# A nanobody against a bacterial nucleotidyltransferase domain

The starting design is a nanobody that sets all three CDRs and part of its framework against a bacterial nucleotidyltransferase domain-containing protein. All structures and effects described here come from computation, and none has been measured.

Target: MREIASQCATHLAQHYDVEAVYLFGSLAGGRPIHERSDIDLAIAGLPAKRYFSALKELWSFLPPDAELDLVPLEDARPPLREIILREGNLLYERQWLSPAQD

Starting nanobody: QVQLVESGGGLVQAGGSLRLSCAASGFTSSNYHAWWYRQAPGKEREWVAAIIRSGSIIWYADSVKGRFTISRDNAKNTVYLQMNSLKPEDTAVYYCNVLAGRRDGNGGEYWGQGTQVTVSA

Computed backbone of the complex, before any changes:
Amino acid sequence: MREIASQCATHLAQHYDVEAVYLFGSLAGGRPIHERSDIDLAIAGLPAKRYFSALKELWSFLPPDAELDLVPLEDARPPLREIILREGNLLYERQWLSPAQD
Amino acid sequence: QVQLVESGGGLVQAGGSLRLSCAASGFTSSNYHAWWYRQAPGKEREWVAAIIRSGSIIWYADSVKGRFTISRDNAKNTVYLQMNSLKPEDTAVYYCNVLAGRRDGNGGEYWGQGTQVTVSA
Repeated sequence: MREIASQCATHLAQHYDVEAVYLFGSLAGGRPIHERSDIDLAIAGLPAKRYFSALKELWSFLPPDAELDLVPLEDARPPLREIILREGNLLYERQWLSPAQD
Repeated sequence: QVQLVESGGGLVQAGGSLRLSCAASGFTSSNYHAWWYRQAPGKEREWVAAIIRSGSIIWYADSVKGRFTISRDNAKNTVYLQMNSLKPEDTAVYYCNVLAGRRDGNGGEYWGQGTQVTVSA
């Protein structure tokens, strides 16, 4: 499952230009957002209108009976956001290039 | 078999309210994410609102924020869209869409047939 979670983060980074992806829930030693969730990902920088397509594409990476939840950090209530940022495993973070760097 | 049936559409004057329902018939659990989309004549289908399967995250398109409320009643396997302060620009066919978890054998993407909402000036 952790390898699949990393594959999902790579897909999001390559196709959705997101800012960050975190792994949380049972795979990160915490509580999942839903009882049926095997992989819990939090994401920063995903536009709301693209959420459905992103989620559907991520589910295509899963084994037949596995399920994934994707939580936009911008819309998570502060207690959940705090738990994800404190306890979650960072899988991807966009690197910003300074204009002074060549 | 599993299907989505929208209801609650109709003709209403500007400033009025409607409540759309999406009955998720044949599902054995509430293990699905739900969306409302709409499509006006000659326009592309646009996203309106979403609620994730845990119910903890809810999203709205900017054009409907503050006026529309998505909710779900898991005991009835029904998703709602409460539409207040309706405008003529809200006139469209409204579609319910779900992505159901695969563990119960009825997983995948489902769409309703749509319900017409017409808002007169």

Numbering is sequential along each chain and follows no antibody scheme. Nanobody H33, W35, W47 and L99 lie against a target helix bearing A48, Y51, F52, L55, K56 and W59. Nanobody R53, R102 and R103 reach a polar patch of loops and strand that includes target R36, D38, E67 and D69.

Each mutant is built on the baseline, the best design so far, and compared with it. Substitutions are always in the nanobody.

## 1. R53→S, E109→P

R53 in CDR2 forms salt bridges with target E67 and D69, and E109 in CDR3 forms one with target K56. Predicted affinity decreases, and the baseline stays. The mutant cannot be placed reliably, but losing charge pairs in both loops is a plausible cause.

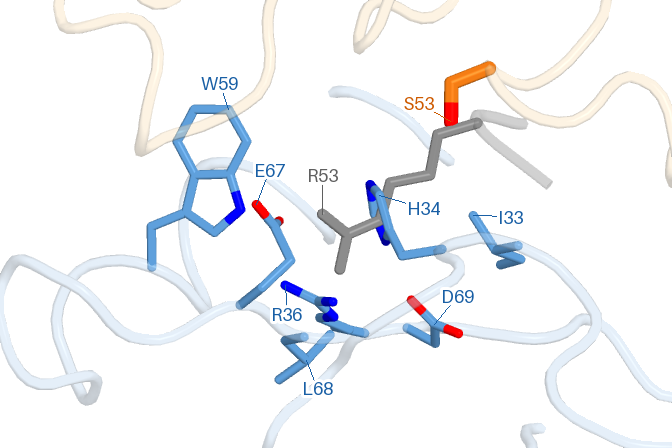
R53→S near target H34, R36, E67 and D69, with the old side chain gray, the new one orange and the target blue. Throughout, dashed lines are the polar contacts of just the one model drawn; only those that persist from model to model count as bonds in the text.

## 2. S56→F, R102→V

S56 only grazes target I33, while R102 rests on target W59 and hydrogen-bonds to the backbone there and at L62, P63 and P64. Predicted affinity is essentially unchanged, and neither substitution is kept. F56 packs on target I33, and V102 meets target D65 and E67, preserving a backbone hydrogen bond to E67. Either the arginine is dispensable here or the new packing offsets its loss.

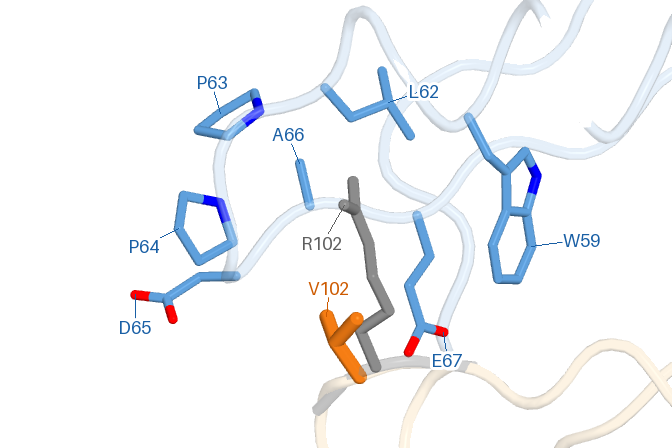
R102→V beside target W59, P64, D65 and E67.

## 3. N31→D, R103→S

N31 touches target R36 and hydrogen-bonds to E67; R103 pairs with target D38 and bonds to the backbone of D65. The result is a large predicted loss, and the mutant is discarded. Its placement is uncertain, but adding an acid while removing a base probably suits this largely acidic patch poorly.

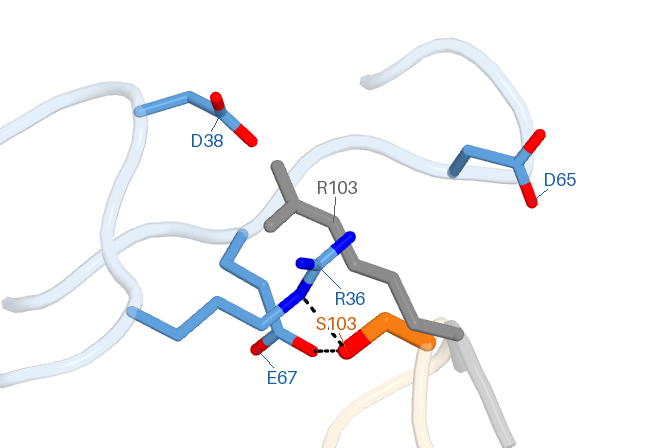
R103→S among target R36, D38, D65 and E67.

## 4. I52→L, R53→K, S56→D, W59→H

In CDR2, I52 touches target Y51, R53 bridges to target E67 and D69, and S56 skims target I33. Nanobody W59 covers target A48, Y51, P72 and D75. Predicted affinity increases, and all four enter the baseline.

L52 stays on target Y51, K53 keeps only the D69 bridge, and D56 has no lasting partner. The smaller H59 hydrogen-bonds to target D75. That bond may help, as may withdrawing a positive charge from target R36, but the contributions cannot be separated.

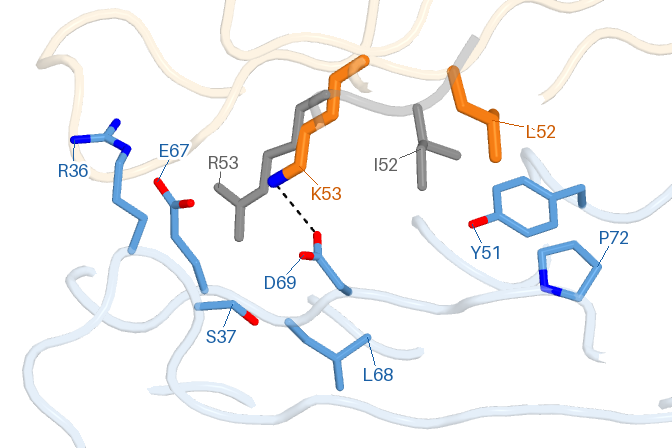
R53→K and I52→L near target Y51, E67, D69 and P72.

## 5. I57→V, G101→S

I57 now leans on target D75, and G101 brushes target W59 and E67. The pair gives a predicted loss and is dropped. No dependable complex emerges; valine may be too short, or serine may restrict a turn that glycine allows.

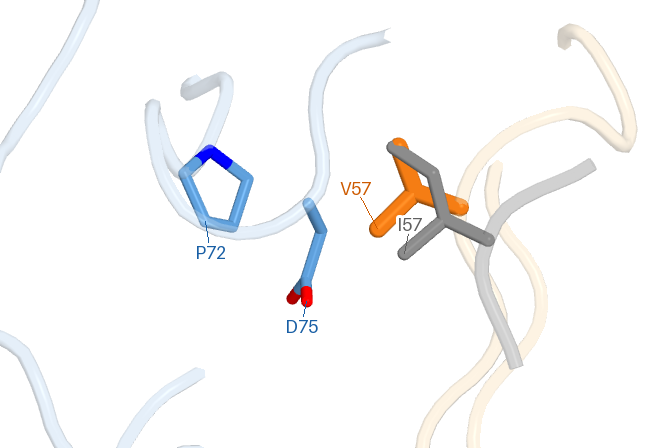
I57→V beside target P72 and D75.

## 6. K53→F, L99→I, A100→V, E109→Q

K53 and E109 pair with target D69 and K56, respectively. L99 sits against target F52, L55 and W59, and A100 just reaches that tryptophan. Predicted affinity decreases sharply, leaving the baseline in place. The binding mode is unresolved, though neutralizing both charges while reshaping a hydrophobic contact could explain the loss.

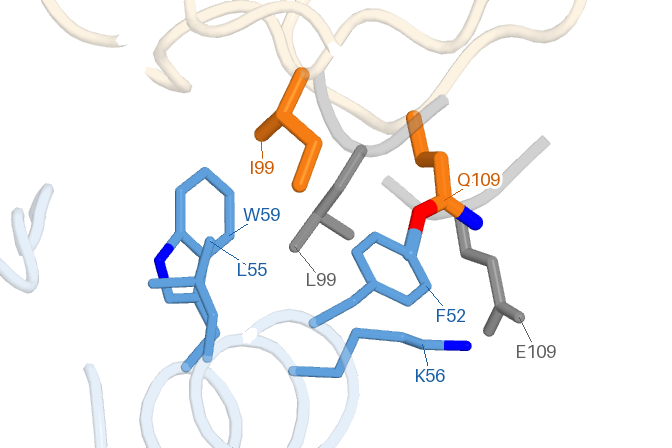
L99→I and E109→Q facing target F52, L55, K56 and W59.

## 7. G101→D, R102→L, D104→W

G101 lies lightly against target W59 and E67, R102 bonds to the target's loop backbone, and D104 has no regular partner in this baseline. A large predicted loss rules out the set. Without a trustworthy structure, one guess is repulsion between D101 and target E67. Losing R102 need not be the cause, since mutant 2 tolerates valine there.

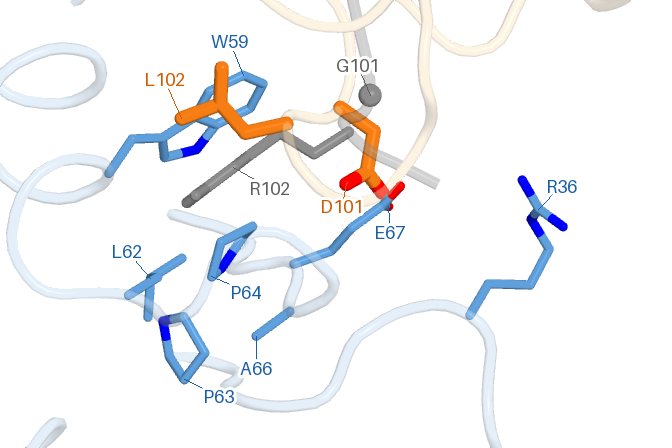
R102→L and G101→D, overlaid on the baseline pose, near target W59, P64 and E67.

## 8. L99→I, G108→D

L99 packs on target F52, L55 and W59, while G108 scarcely reaches the last of these. Predicted affinity decreases steeply, so the baseline stands. The mutant has no well-defined placement. Isoleucine branches closer to the backbone than leucine and may fit the helix badly, although neither this mutant nor mutant 6 tests it alone.

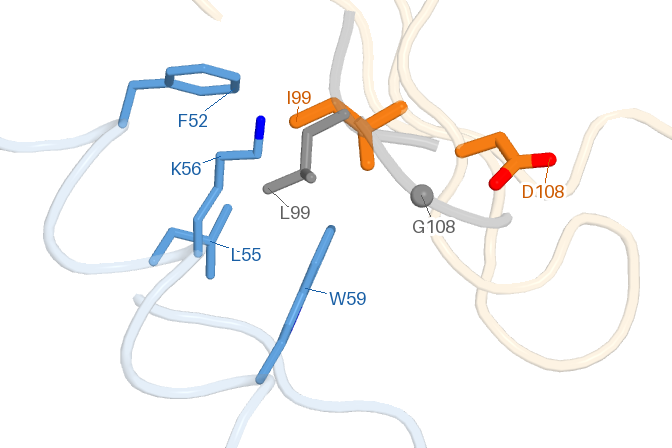
L99→I and G108→D by target F52, L55, K56 and W59.

## 9. K53→Q, R103→K, G108→R

K53 pairs with target D69, and G108 skims target W59. R103 pairs with target D38 and bonds to the backbone of R36 and D65. This mutant shows a predicted loss and is set aside.

Q53 and R108 find no consistent partners. K103 retains the D38 bridge but loses the backbone bonds, which arginine's broad guanidinium group is better equipped to make. Those bonds and the missing D69 bridge are the likely costs.

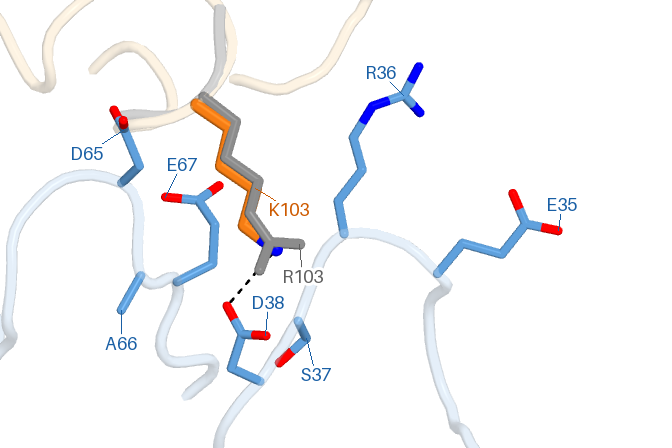
R103→K among target R36, D38, D65, A66 and E67.

## 10. R103→G, D104→S

R103 ties CDR3 to target R36, D38, D65 and E67, whereas D104 makes no sustained contact. The predicted loss is large, and neither is retained. The complex is too uncertain to inspect, but stripping away the well-connected arginine seems the likelier cause.

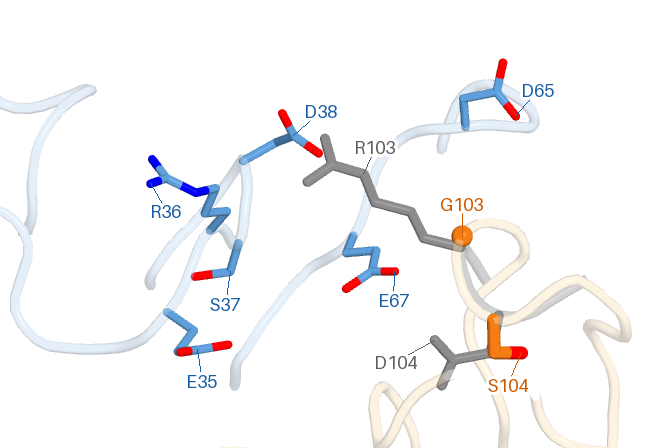
R103→G and D104→S near target R36, D38, D65 and E67.

## 11. W35→V, A50→I, I58→V

W35 packs on target Y51 and F52; A50 and I58 have no stable target contact. Together they bring a large predicted gain and form the new baseline.

V35 keeps touching target F52, while I50 and the unchanged nanobody H33 now meet both Y51 and F52. V58 remains out of contact. Shifting bulk from position 35 to 50 probably gives these aromatic rings a better-fitting surface, though no substitution is isolated.

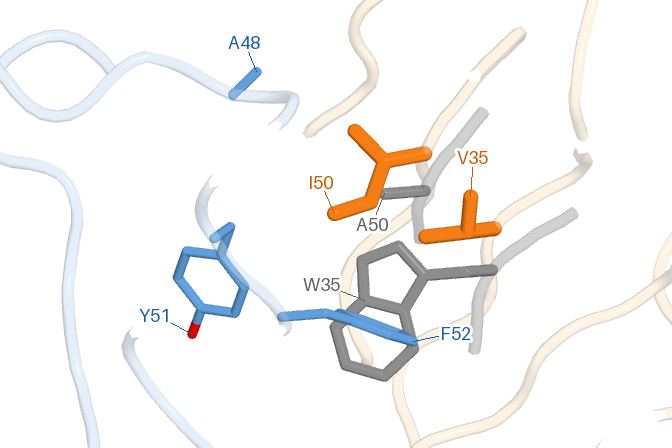
W35→V and A50→I against target A48, Y51 and F52.

## 12. G105→P, G107→P

Neither CDR3 glycine holds a contact with the target. Predicted affinity increases, and both prolines are carried forward. They make no lasting contact either, so any benefit is presumably indirect, perhaps from stiffening the loop. Elsewhere, nanobody D56 and I57 reach target R77 and A76, while R102 exchanges a backbone bond to target W59 for packing on L62.

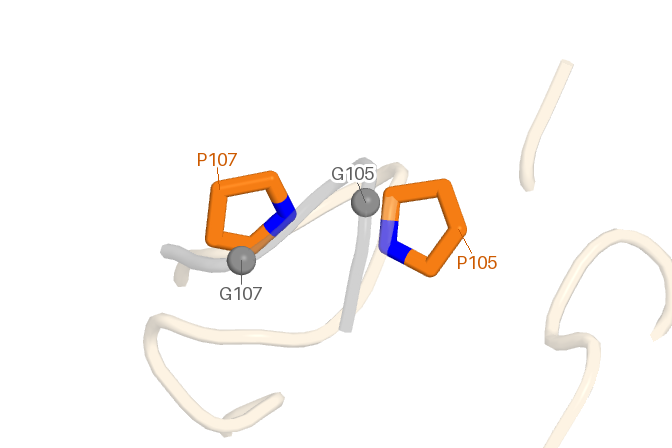
G105→P and G107→P, with no target residue near enough to draw.

## 13. V35→W, H59→W

V35 touches target F52, and H59 contacts target A48 and hydrogen-bonds to D75. Restoring the original tryptophans causes a large predicted loss, so the baseline is retained.

Nanobody W59 still bonds to target D75 and adds Y51 and P72, and W35 touches target F52. However, nanobody H33 and I50 both lose target Y51. The large rings probably disrupt their neighbors' fit, which would explain why their own contacts do not pay off.

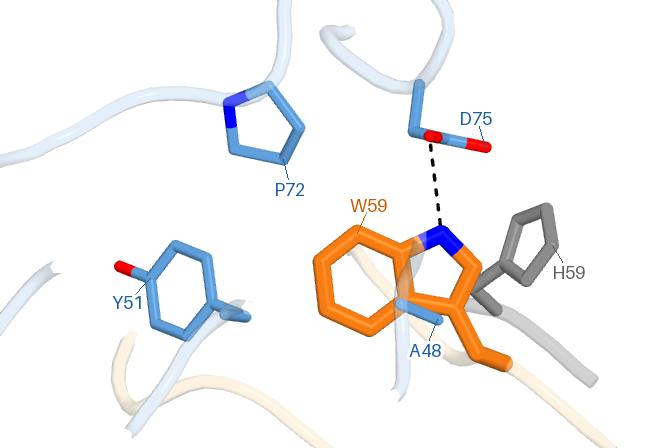
H59→W beside target A48, Y51, P72 and D75.

## 14. L52→N, K53→R, R103→T

L52 packs on target Y51 and P72, while K53 and R103 pair with target D69 and D38. Predicted affinity decreases markedly, and the mutant is rejected.

N52 hardly reaches target Y51, and T103 hydrogen-bonds to target E67 but loses the D38 bridge. R53 bridges to target E67 and D69, yet approaches the like-charged R36. Its added contacts apparently cannot compensate for the lost packing and charge pair.

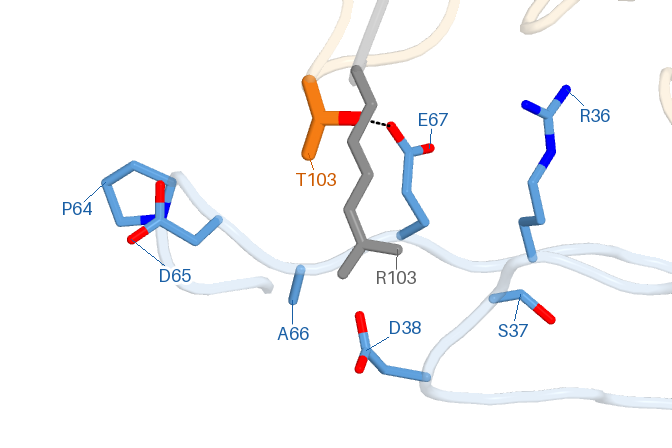
R103→T among target R36, D38, D65 and E67.

## 15. V35→I, V98→I

V35 rests on target F52, which V98 only brushes. These conservative substitutions produce a large predicted loss and are not kept. Their own contacts are unchanged, but nanobody I50 loses target F52. Crowding is possible, although the contacts hardly explain the size of the effect.

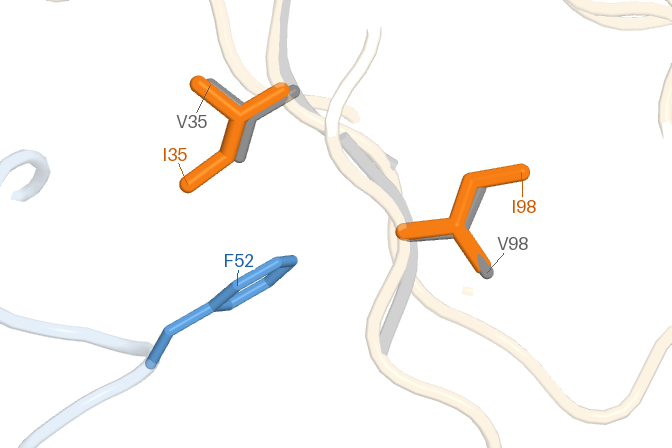
V35→I and V98→I around target F52.

## 16. I50→R, L99→F

I50 meets target Y51 and F52, and L99 spans target F52, L55, K56 and W59. Predicted affinity decreases greatly; the baseline holds. No reliable arrangement is found, but a charge and a bulky ring may both be hard to accommodate in this hydrophobic patch.

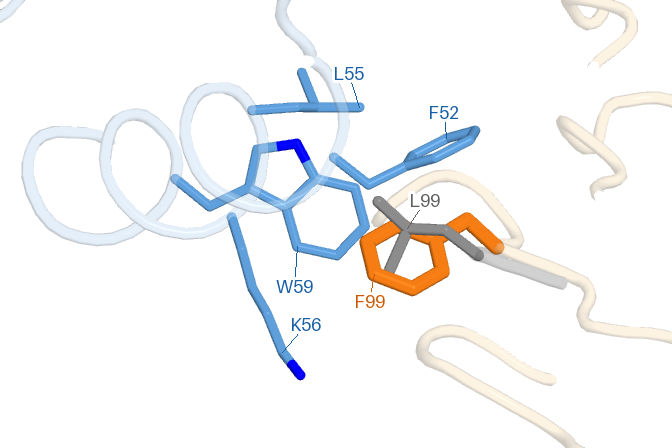
L99→F facing target F52, L55, K56 and W59.

## 17. N31→Q, D56→Q, R102→I, E109→I

N31 now grazes target E67, D56 touches target R77, and E109 pairs with target K56. R102 packs on target W59 and L62 and bonds to nearby backbone. The outcome is a large predicted loss, and none is adopted. With the placement in doubt, the cause is unclear, though several lost polar interactions could add up.

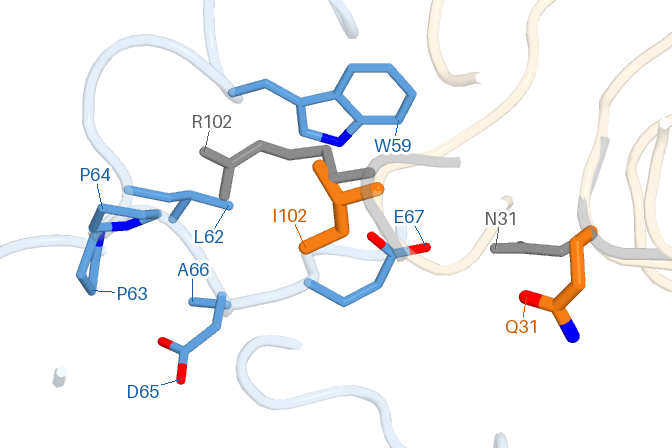
R102→I and N31→Q, overlaid on the baseline pose, near target W59, L62, P63, A66 and E67.

## The final design and what the target favors

The best design is mutant 12, which combines W35→V, A50→I, I52→L, R53→K, S56→D, I58→V, W59→H, G105→P and G107→P. Its interface is modelled with confidence, and its predicted affinity is far above that of the start.

Final nanobody: QVQLVESGGGLVQAGGSLRLSCAASGFTSSNYHAVWYRQAPGKEREWVAIILKSGDIVHYADSVKGRFTISRDNAKNTVYLQMNSLKPEDTAVYYCNVLAGRRDPNPGEYWGQGTQVTVSA

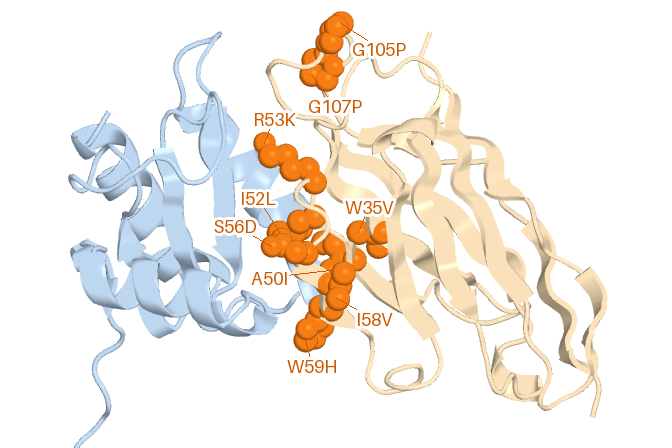
The final complex, with the target pale blue, the nanobody pale orange and side chains that differ from the start as orange spheres.

The predictions favor a closely fitted surface over target Y51 and F52, made from nanobody H33, a small V35 and aliphatic I50 and L52. L99 extends it along the helix to target W59. At the edge, nanobody W47 covers target A48 and K49, and a compact, polar H59 bonds to target D75.

Around this core, they favor complementary charges: K53 for target D69, R103 for target D38 and nearby backbone, and E109 for target K56. R102 also grips the target backbone, though it appears more replaceable. Prolines at 105 and 107 are favored as a pair, without touching the target.

The predictions argue against extra bulk at 35 and 59, a charge at 50, reshaping L99, and giving up the salt bridges. Every mutant that replaces R103 shows a predicted loss. Because substitutions always come in groups, these preferences are firmer for the combinations than for any single residue.